# A nanobody against a prevent-host-death family protein

The nanobody covers a mixed surface of loops, short helical stretches and strands on a prevent-host-death family protein from Coriobacteriia. Here the target's prolines, valines and a methionine offer nonpolar contact, while a serine, a tyrosine and acidic side chains offer polar partners. All structures and binding effects described here are predicted by computation, and none has been measured.

Target sequence: MDGSAKLPPPAPVGITELKNNFASIAKRVHDTSVPCTVLKQGRAYVAIVPVDPGYRTMGKYACNQYTRVLRRLFTFCRNAHDHRITFVLRRRNEDYVAIAPLDPPDTED

Starting nanobody: QLQLVESGGGLVQAGGSMRLSCAASRNIIGYSMGWHRQAPGKQRELVAKISEGVTKYADSVKGRFTISRDNTKNTVYLQMNSLKVEDTAVYYCAAMDLPSHALYWGQGTQVTVSS

Modelled complex:
């Protein structure tokens, strides 16, 4: 198999699995800096990603409290996907993880 | 597709130093670059990362390891000082494309620290 230098990505999770396991998925992404792809109806939808200072210079982004996002997780995922917004989730005065669109927007918007 | 090639690994005595290099096949501007390591039977863990001049380190290596990048050479370095036996692992270079979140890995380089 050509491409042996590239490890397989971590298994994607469905949107329902994300909701039910958000704390553990977010902690893994935060601790490992490895993104987690989220599927909706079997198709790539959004990703849970490590926070990166480059996101503040790219496209649309917004900061929100972790617990507020968790309470309305499906709405934030839909808005990330539909409006190409990266939502940085803050916890205990820190940027913790982000919910980001998978198809990157133009960076000038 | 971004390709990453690590070099500089090998055998070193505890207390010694080693510098790893990671050469990228193209311009690394727009990537978050990092080093991860995996010891036998353990999960791969973040060691250090660098993005836009901002660095982050695992607690176990703070003060001993330094990540740096040279964008003109498309190369990332890991300077490892005061090496310990528990630093023994395969070290992997990683690059995350910021717009797409695609994650690329090198094939790894073995670092063995002997007492």
């Amino acid at each position: 198999m050509d491409g042996s230098a590239k490890l397989p990505p971590p298994a994607p999770v469905g949107i329902t699995e994300l909701k039910n396991n958000f704390a553990s998925i977010a902690k893994r992404v935060h601790d490992t800096s490895v993104p987690c792809t989220v599927l909706k109806q079997g198709r790539a939808y959004v990703a849970i990603v490590p926070v990166d200072p480059g996101y503040r210079t790219m496209g649309k982004y917004a900061c929100n409290q972790y617990t507020r996002v968790l309470r309305r997780l499906f709405t934030f995922c839909r808005n990330a996907h539909d409006h190409r917004i990266t939502f940085v989730l803050r916890r205990r005065n820190e940027d913790y993880v982000a919910i980001a669109p998978l198809d990157p927007p133009d960076t000038e918007d | 597709q971004l390709q990453l090639v690590e070099s500089g690994g090998g055998l070193v005595q505890a207390g010694g130093s080693m510098r790893l290099s990671c050469a990228a096949s193209r311009n690394i501007i727009g990537y978050s670059m990092g080093w991860h390591r995996q010891a036998p039977g353990k999960q791969r863990e973040l060691v250090a990362k660098i993005s836009e001049g901002v660095t982050k380190y695992a607690d176990s290596v703070k003060g001993r390891f330094t990540i740096s990048r040279d964008n003109t050479k498309n190369t990332v370095y890991l300077q490892m000082n005061s090496l310990k036996v528990e630093d023994t692992a395969v070290y992997y270079c990683a690059a995350m494309d910021l717009p797409s979140h695609a994650l690329y890995w090198g094939q790894g380089t073995q670092v063995t620290v002997s007492s």

Residues are numbered sequentially along each chain, not by an antibody scheme. Each trial mutates the current lead, initially the starting nanobody, and is compared with it.

## The CDRs around target Asp52 to Met58

Trial 1 changes binder Ser32 to Thr in CDR1 and Leu98 to His in CDR3. The serine hydrogen-bonds to target Asp52, and the leucine rests against target Asp52, Tyr55 and Met58. The variant ranks far worse and has no reliable binding pose. A polar ring may be a poor substitute for leucine, but the extra methyl of threonine could also contribute.

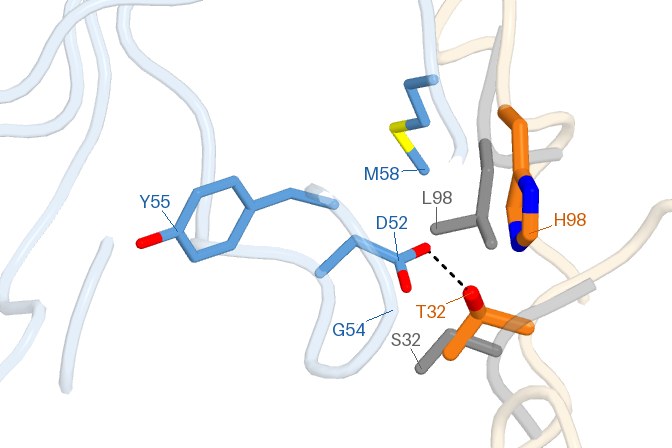
Leu98 to His and Ser32 to Thr near target Asp52, Tyr55 and Met58, with old side chains gray, new ones orange and target residues blue. The close-ups each come from a single predicted structure, whose polar contacts are dashed; the text follows the consensus of the predictions, so the two can differ.

Trial 2 changes Val54 to Tyr in CDR2, where the valine touches target Pro53. Predicted binding is about the same, and the mutation is not kept. The larger ring reaches target Asp52 as well as Pro53, but binder Ser51 loses its contact with that proline, and binder His101 loses both its packing and its hydrogen bond with target Tyr55. These gains and losses plausibly cancel.

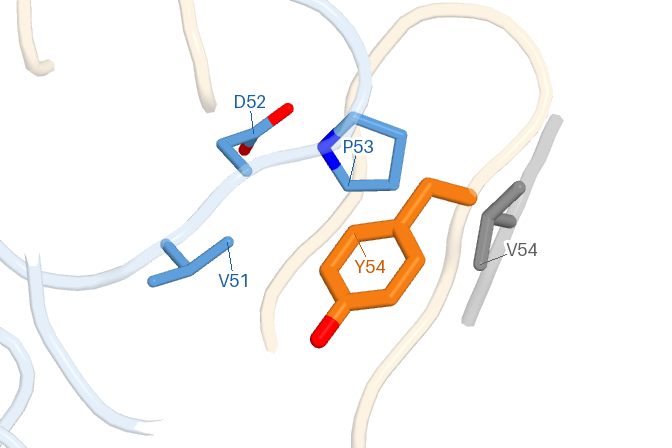
Val54 to Tyr beside target Val51, Asp52 and Pro53.

In trial 3, CDR3 receives Leu98 to Glu and Ser100 to Asp. The leucine lies on target Asp52, Tyr55 and Met58, while the serine only grazes target Leu102. This pair underperforms heavily in silico, and no convincing complex emerges. Two new carboxylates near an already acidic surface probably bring repulsion, along with the cost of removing their water.

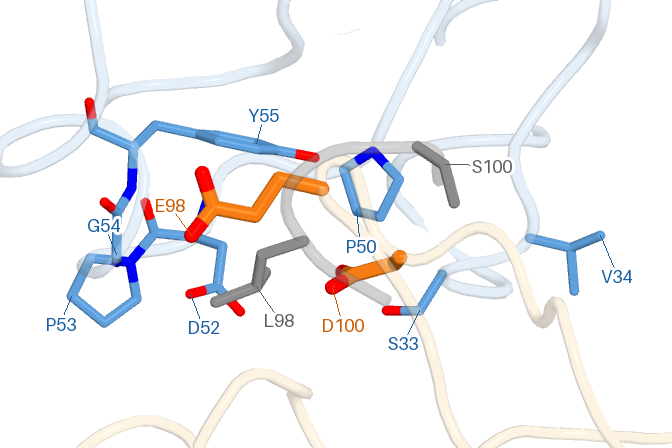
Leu98 to Glu and Ser100 to Asp, laid onto the earlier design's pose, with target residues including Asp52, Pro53 and Tyr55.

Trial 4 pairs binder Ser32 to Ala with Pro99 to Arg in CDR3. The serine bonds to target Asp52, and the proline contacts target Met58 and Pro104. The variant ranks better and becomes the current lead. Ala32 only brushes target Asp52, Arg99 keeps the contact with target Met58, and binder His101 loses a hydrogen bond to the backbone of target Pro101. These contacts do not explain the gain. A freer loop backbone or a positive charge near target acids might help, but neither mutation is tested alone.

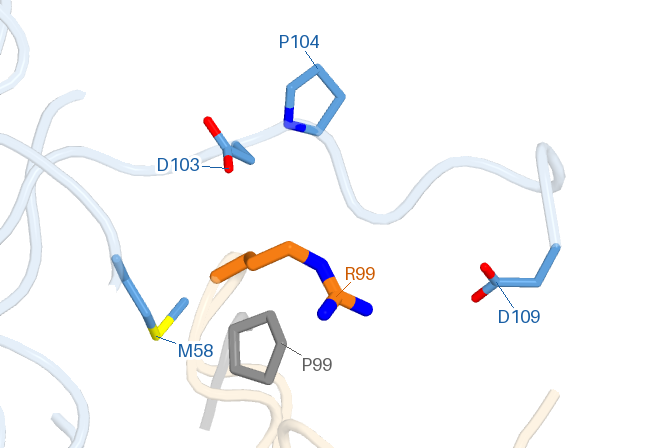
Pro99 to Arg with target Met58, Asp103, Pro104 and Asp109.

## Contacts with target Ser33 to Pro35 and nearby strands

Trial 5 makes two CDR3 mutations, Leu98 to Tyr and Leu103 to Glu. In the current lead, Leu98 meets target Asp52 and Met58, and Leu103 meets target Val34. Predicted binding is far weaker, and the nanobody cannot be placed with confidence. Tyrosine may be too bulky for its site, glutamate may be too polar beside a valine, or both.

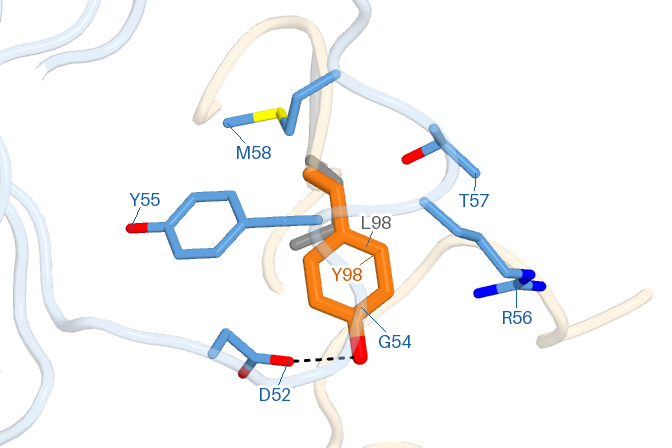
Leu98 to Tyr among target Asp52, Tyr55 and Met58.

Trial 6 combines Arg26 to His in CDR1 with Lys49 to Gln in CDR2. The arginine forms a salt bridge with target Asp109, and the lysine hydrogen-bonds to target Ser33. The combination ranks worse. Gln49 preserves the hydrogen bond, whereas His26 gives up the salt bridge and only skims target Glu108. Losing positive charge at either site could matter, and this trial cannot separate the two.

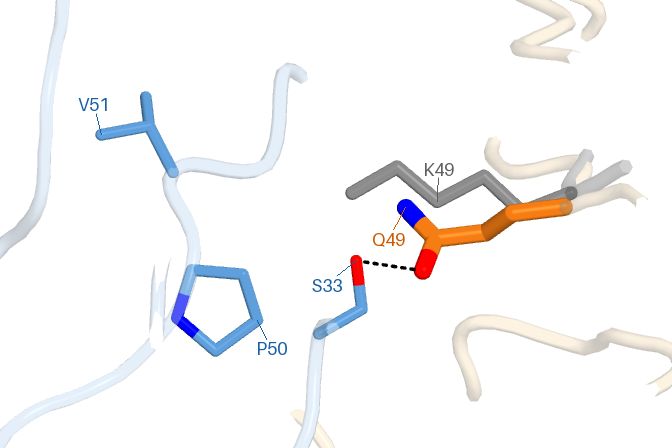
Lys49 to Gln beside target Ser33, Pro50 and Val51.

Trial 7 changes only His101 to Asn in CDR3. The histidine nestles among target Pro35, Val49, Tyr55 and Ala100 and hydrogen-bonds to the tyrosine. The result ranks far worse, with no dependable pose. Asparagine can also form hydrogen bonds, so polarity alone seems insufficient: the site probably needs the shape and bonding geometry of the imidazole ring.

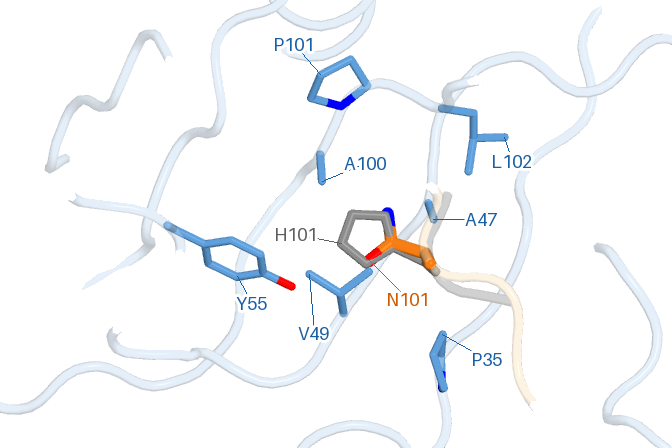
His101 to Asn, laid onto the earlier design's pose, amid target Pro35, Val49, Tyr55 and Ala100.

Trial 8 introduces Lys49 to Trp and Val54 to Ile in CDR2, replacing partners of target Ser33 and Pro53, respectively. In silico, the variant underperforms by a wide margin, and its placement is uncertain. Exchanging a flexible, charged chain for a bulky indole is the more drastic change, although an effect of isoleucine cannot be excluded.

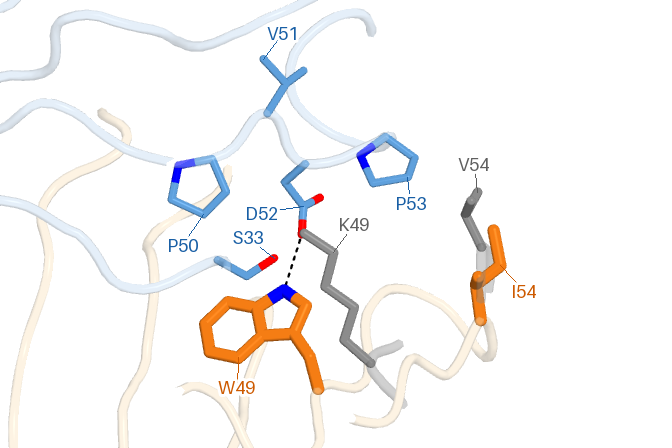
Lys49 to Trp and Val54 to Ile near target Ser33 and Pro50 to Pro53.

## The central patch and the target's acidic tail

Trial 9 changes Arg99 to Phe and Ser100 to Tyr in CDR3. The arginine lies against target Met58, and the serine lightly touches target Leu102 to Pro105. Predicted binding becomes much weaker, leaving no trustworthy pose to inspect. Adjacent aromatic rings may crowd the loop, which also loses a positive charge near the acidic tail.

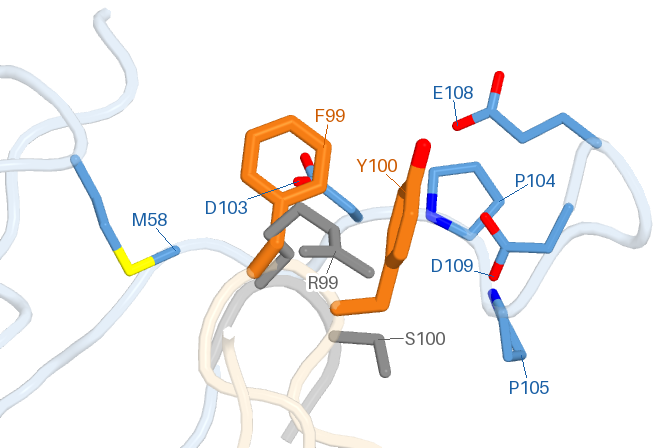
Arg99 to Phe and Ser100 to Tyr, laid onto the earlier design's pose, with target Met58, Asp103, Pro104 and Pro105.

Trial 10 joins Ser51 to Lys in CDR2 with His101 to Phe in CDR3. The serine hydrogen-bonds to target Asp52 and touches Pro53, while the histidine occupies its niche beside target Tyr55. This design ranks far worse and yields no credible complex. Phenylalanine retains a ring but cannot make histidine's hydrogen bond, and lysine may be too long for the serine's place despite its complementary charge. Either could be responsible.

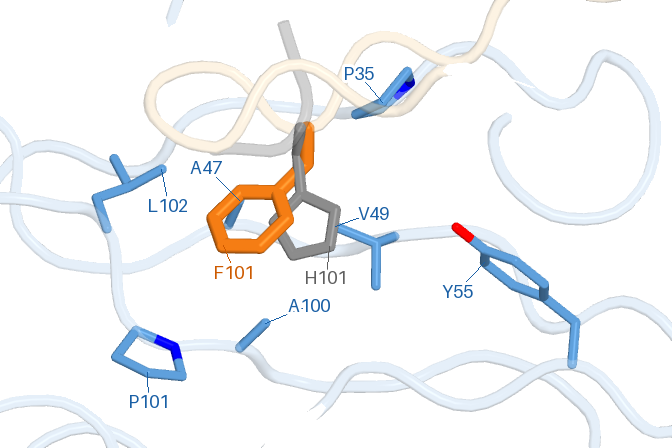
His101 to Phe among target Pro35, Val49, Tyr55 and Ala100.

Trial 11 changes binder Arg26 to Lys, replacing the salt-bridge partner of target Asp109. The ranking is essentially unchanged, so the current lead keeps arginine. Lys26 pairs with target Asp106 instead, suggesting that the tail offers alternative acids with no single precise fit.

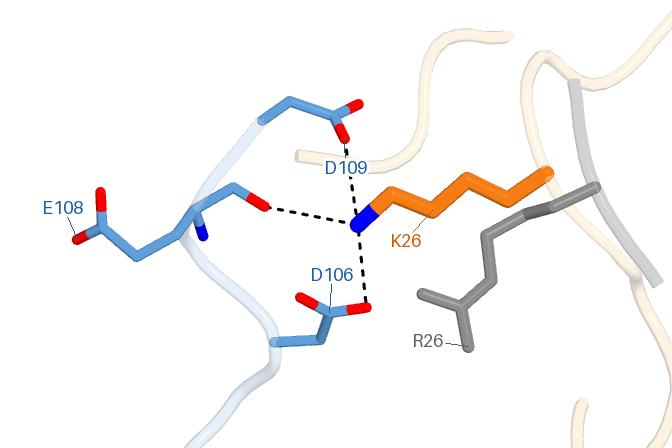
Arg26 to Lys with target Asp106, Glu108 and Asp109.

In trial 12, the binder mutations are Val54 to Tyr and Arg99 to Leu, at positions touching target Pro53 and Met58, respectively. Predicted binding is weaker. The pose shifts: Leu99 still meets target Met58, but Tyr54 has no lasting contact. Binder Lys49 trades its bond to target Ser33 for one to the backbone of target Val51, and binder Ser51 leaves target Pro53. Tyrosine alone was neutral in trial 2, which hints that losing arginine is costly, though that trial used a different lead.

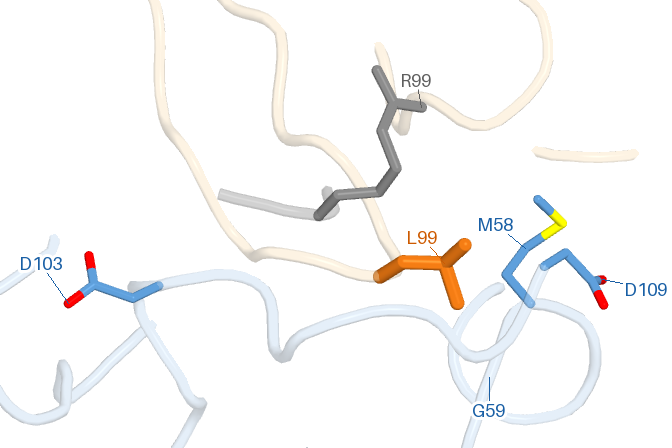
Arg99 to Leu near target Met58, Asp103 and Asp109.

## CDR1, CDR2 and the flanks of CDR3

Trial 13 combines Arg26 to His in CDR1 with Glu52 to His in CDR2. The arginine pairs with target Asp109, and the glutamate makes only glancing contact with target Pro53, Gly54 and Thr57. The variant outperforms the current lead in silico, and both mutations carry forward. His26 has no persistent partner, while His52 settles against target Pro53 and Gly54. Closer packing and removal of a negative charge near target Asp52 are plausible reasons, although the mutations are not separated. The salt bridge is evidently dispensable here, which casts more suspicion on Gln49 in trial 6.

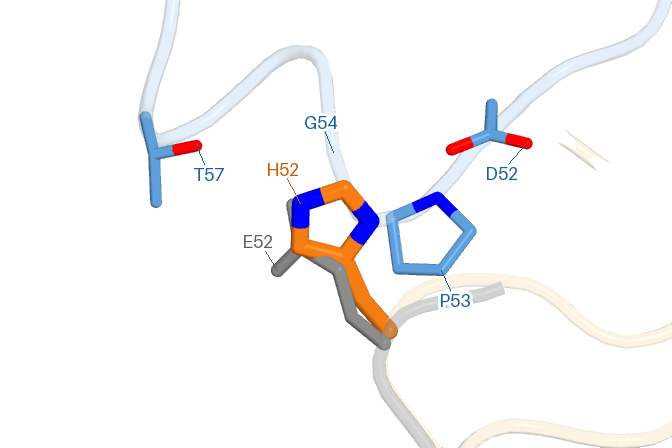
Binder Glu52 to His beside target Asp52, Pro53, Gly54 and Thr57.

Trial 14 changes Ala32 to Pro in CDR1 and Leu103 to Met in CDR3. The alanine grazes target Asp52, and the leucine covers target Val34 and Pro35. The pair ranks far worse. In the shifted pose, neither new residue holds a contact, and binder Arg44, Ser51 and His52 lose their packing against target Leu7, Pro53 and Gly54, respectively. Proline may distort CDR1, or flexible methionine may anchor CDR3 less well.

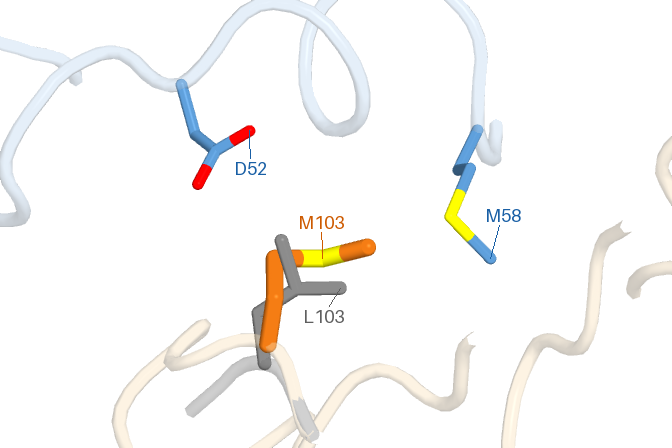
Leu103 to Met, with the old binder laid onto the new pose and target Asp52 and Met58 drawn.

Trial 15 pairs Lys56 to Leu in CDR2 with Leu98 to His in CDR3. The lysine just reaches target His30, and Leu98 sits against target Asp52 and Met58. Predicted binding is far weaker, with no well-defined pose. Histidine at binder position 98 has now fared badly alongside two different mutations, strengthening the inference that this site prefers leucine.

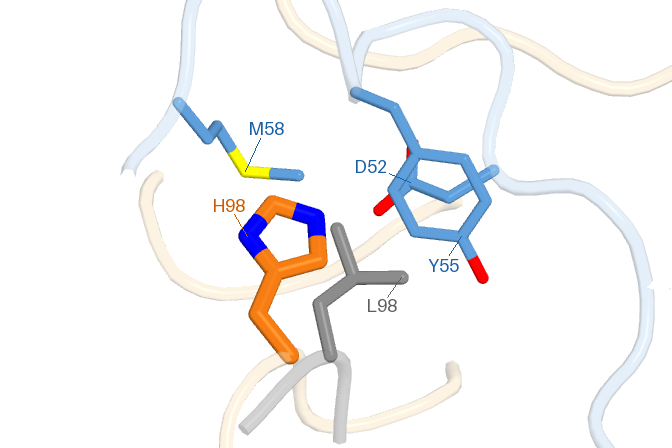
Leu98 to His with target Asp52, Tyr55 and Met58.

Trial 16 changes only Leu103 to Phe, where CDR3 covers target Val34 and Pro35. The variant ranks better and becomes the current lead. Phe103 keeps both contacts, the pose shifts, and binder Met96 gains a contact with target Val49. A broad, rigid ring probably suits this nonpolar patch and helps seat the rest of the loop.

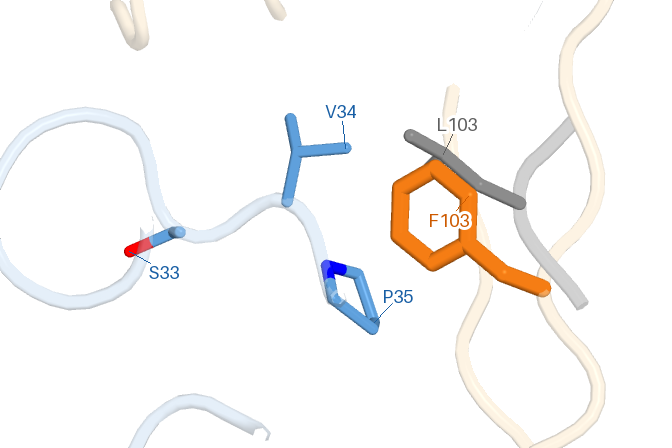
Leu103 to Phe beside target Ser33, Val34 and Pro35.

## The interface as a whole

The best design comes from trial 16 and ranks far better than the start, with a confidently predicted interface. It carries Arg26 to His, Ser32 to Ala, Glu52 to His, Pro99 to Arg and Leu103 to Phe.

Final nanobody: QLQLVESGGGLVQAGGSMRLSCAASHNIIGYAMGWHRQAPGKQRELVAKISHGVTKYADSVKGRFTISRDNTKNTVYLQMNSLKVEDTAVYYCAAMDLRSHAFYWGQGTQVTVSS

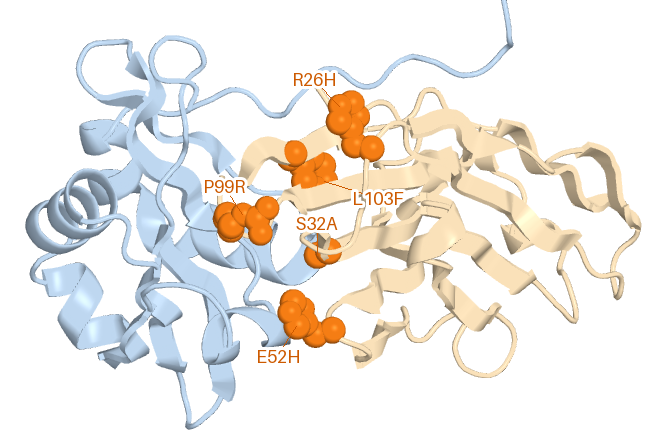
The whole final complex, with the target pale blue, the binder pale orange and side chains that differ from the start as orange spheres.

The predictions favor a largely nonpolar CDR3 surface built around binder His101, which fits against target Val49, Tyr55 and Ala100 and hydrogen-bonds to target Tyr55 and the backbone of target Pro101. Around it, binder Phe103 covers target Val34 and Pro35, binder Met96 meets target Pro35, Val49 and Pro50, and binder Leu98 lies on target Asp52, Tyr55 and Met58. Single mutations support the choices of His101 and Phe103. The case for Leu98 rests on paired mutations, and Met96 is never varied.

In CDR2, the favored design uses Lys49 and the small Ser51 to hydrogen-bond to target Ser33 and Asp52, respectively, while binder His52 and Val54 cover target Gly54 and Pro53. Alanine at binder position 32 and arginine at 99 are favored as a pair, and a salt bridge from position 26 appears optional.

The predictions disfavor replacing binder His101. With the caution that paired mutations require, they also argue against new acids in CDR3, polar or aromatic replacements for Leu98, proline at position 32, and much larger side chains at binder positions 49, 51 and 100.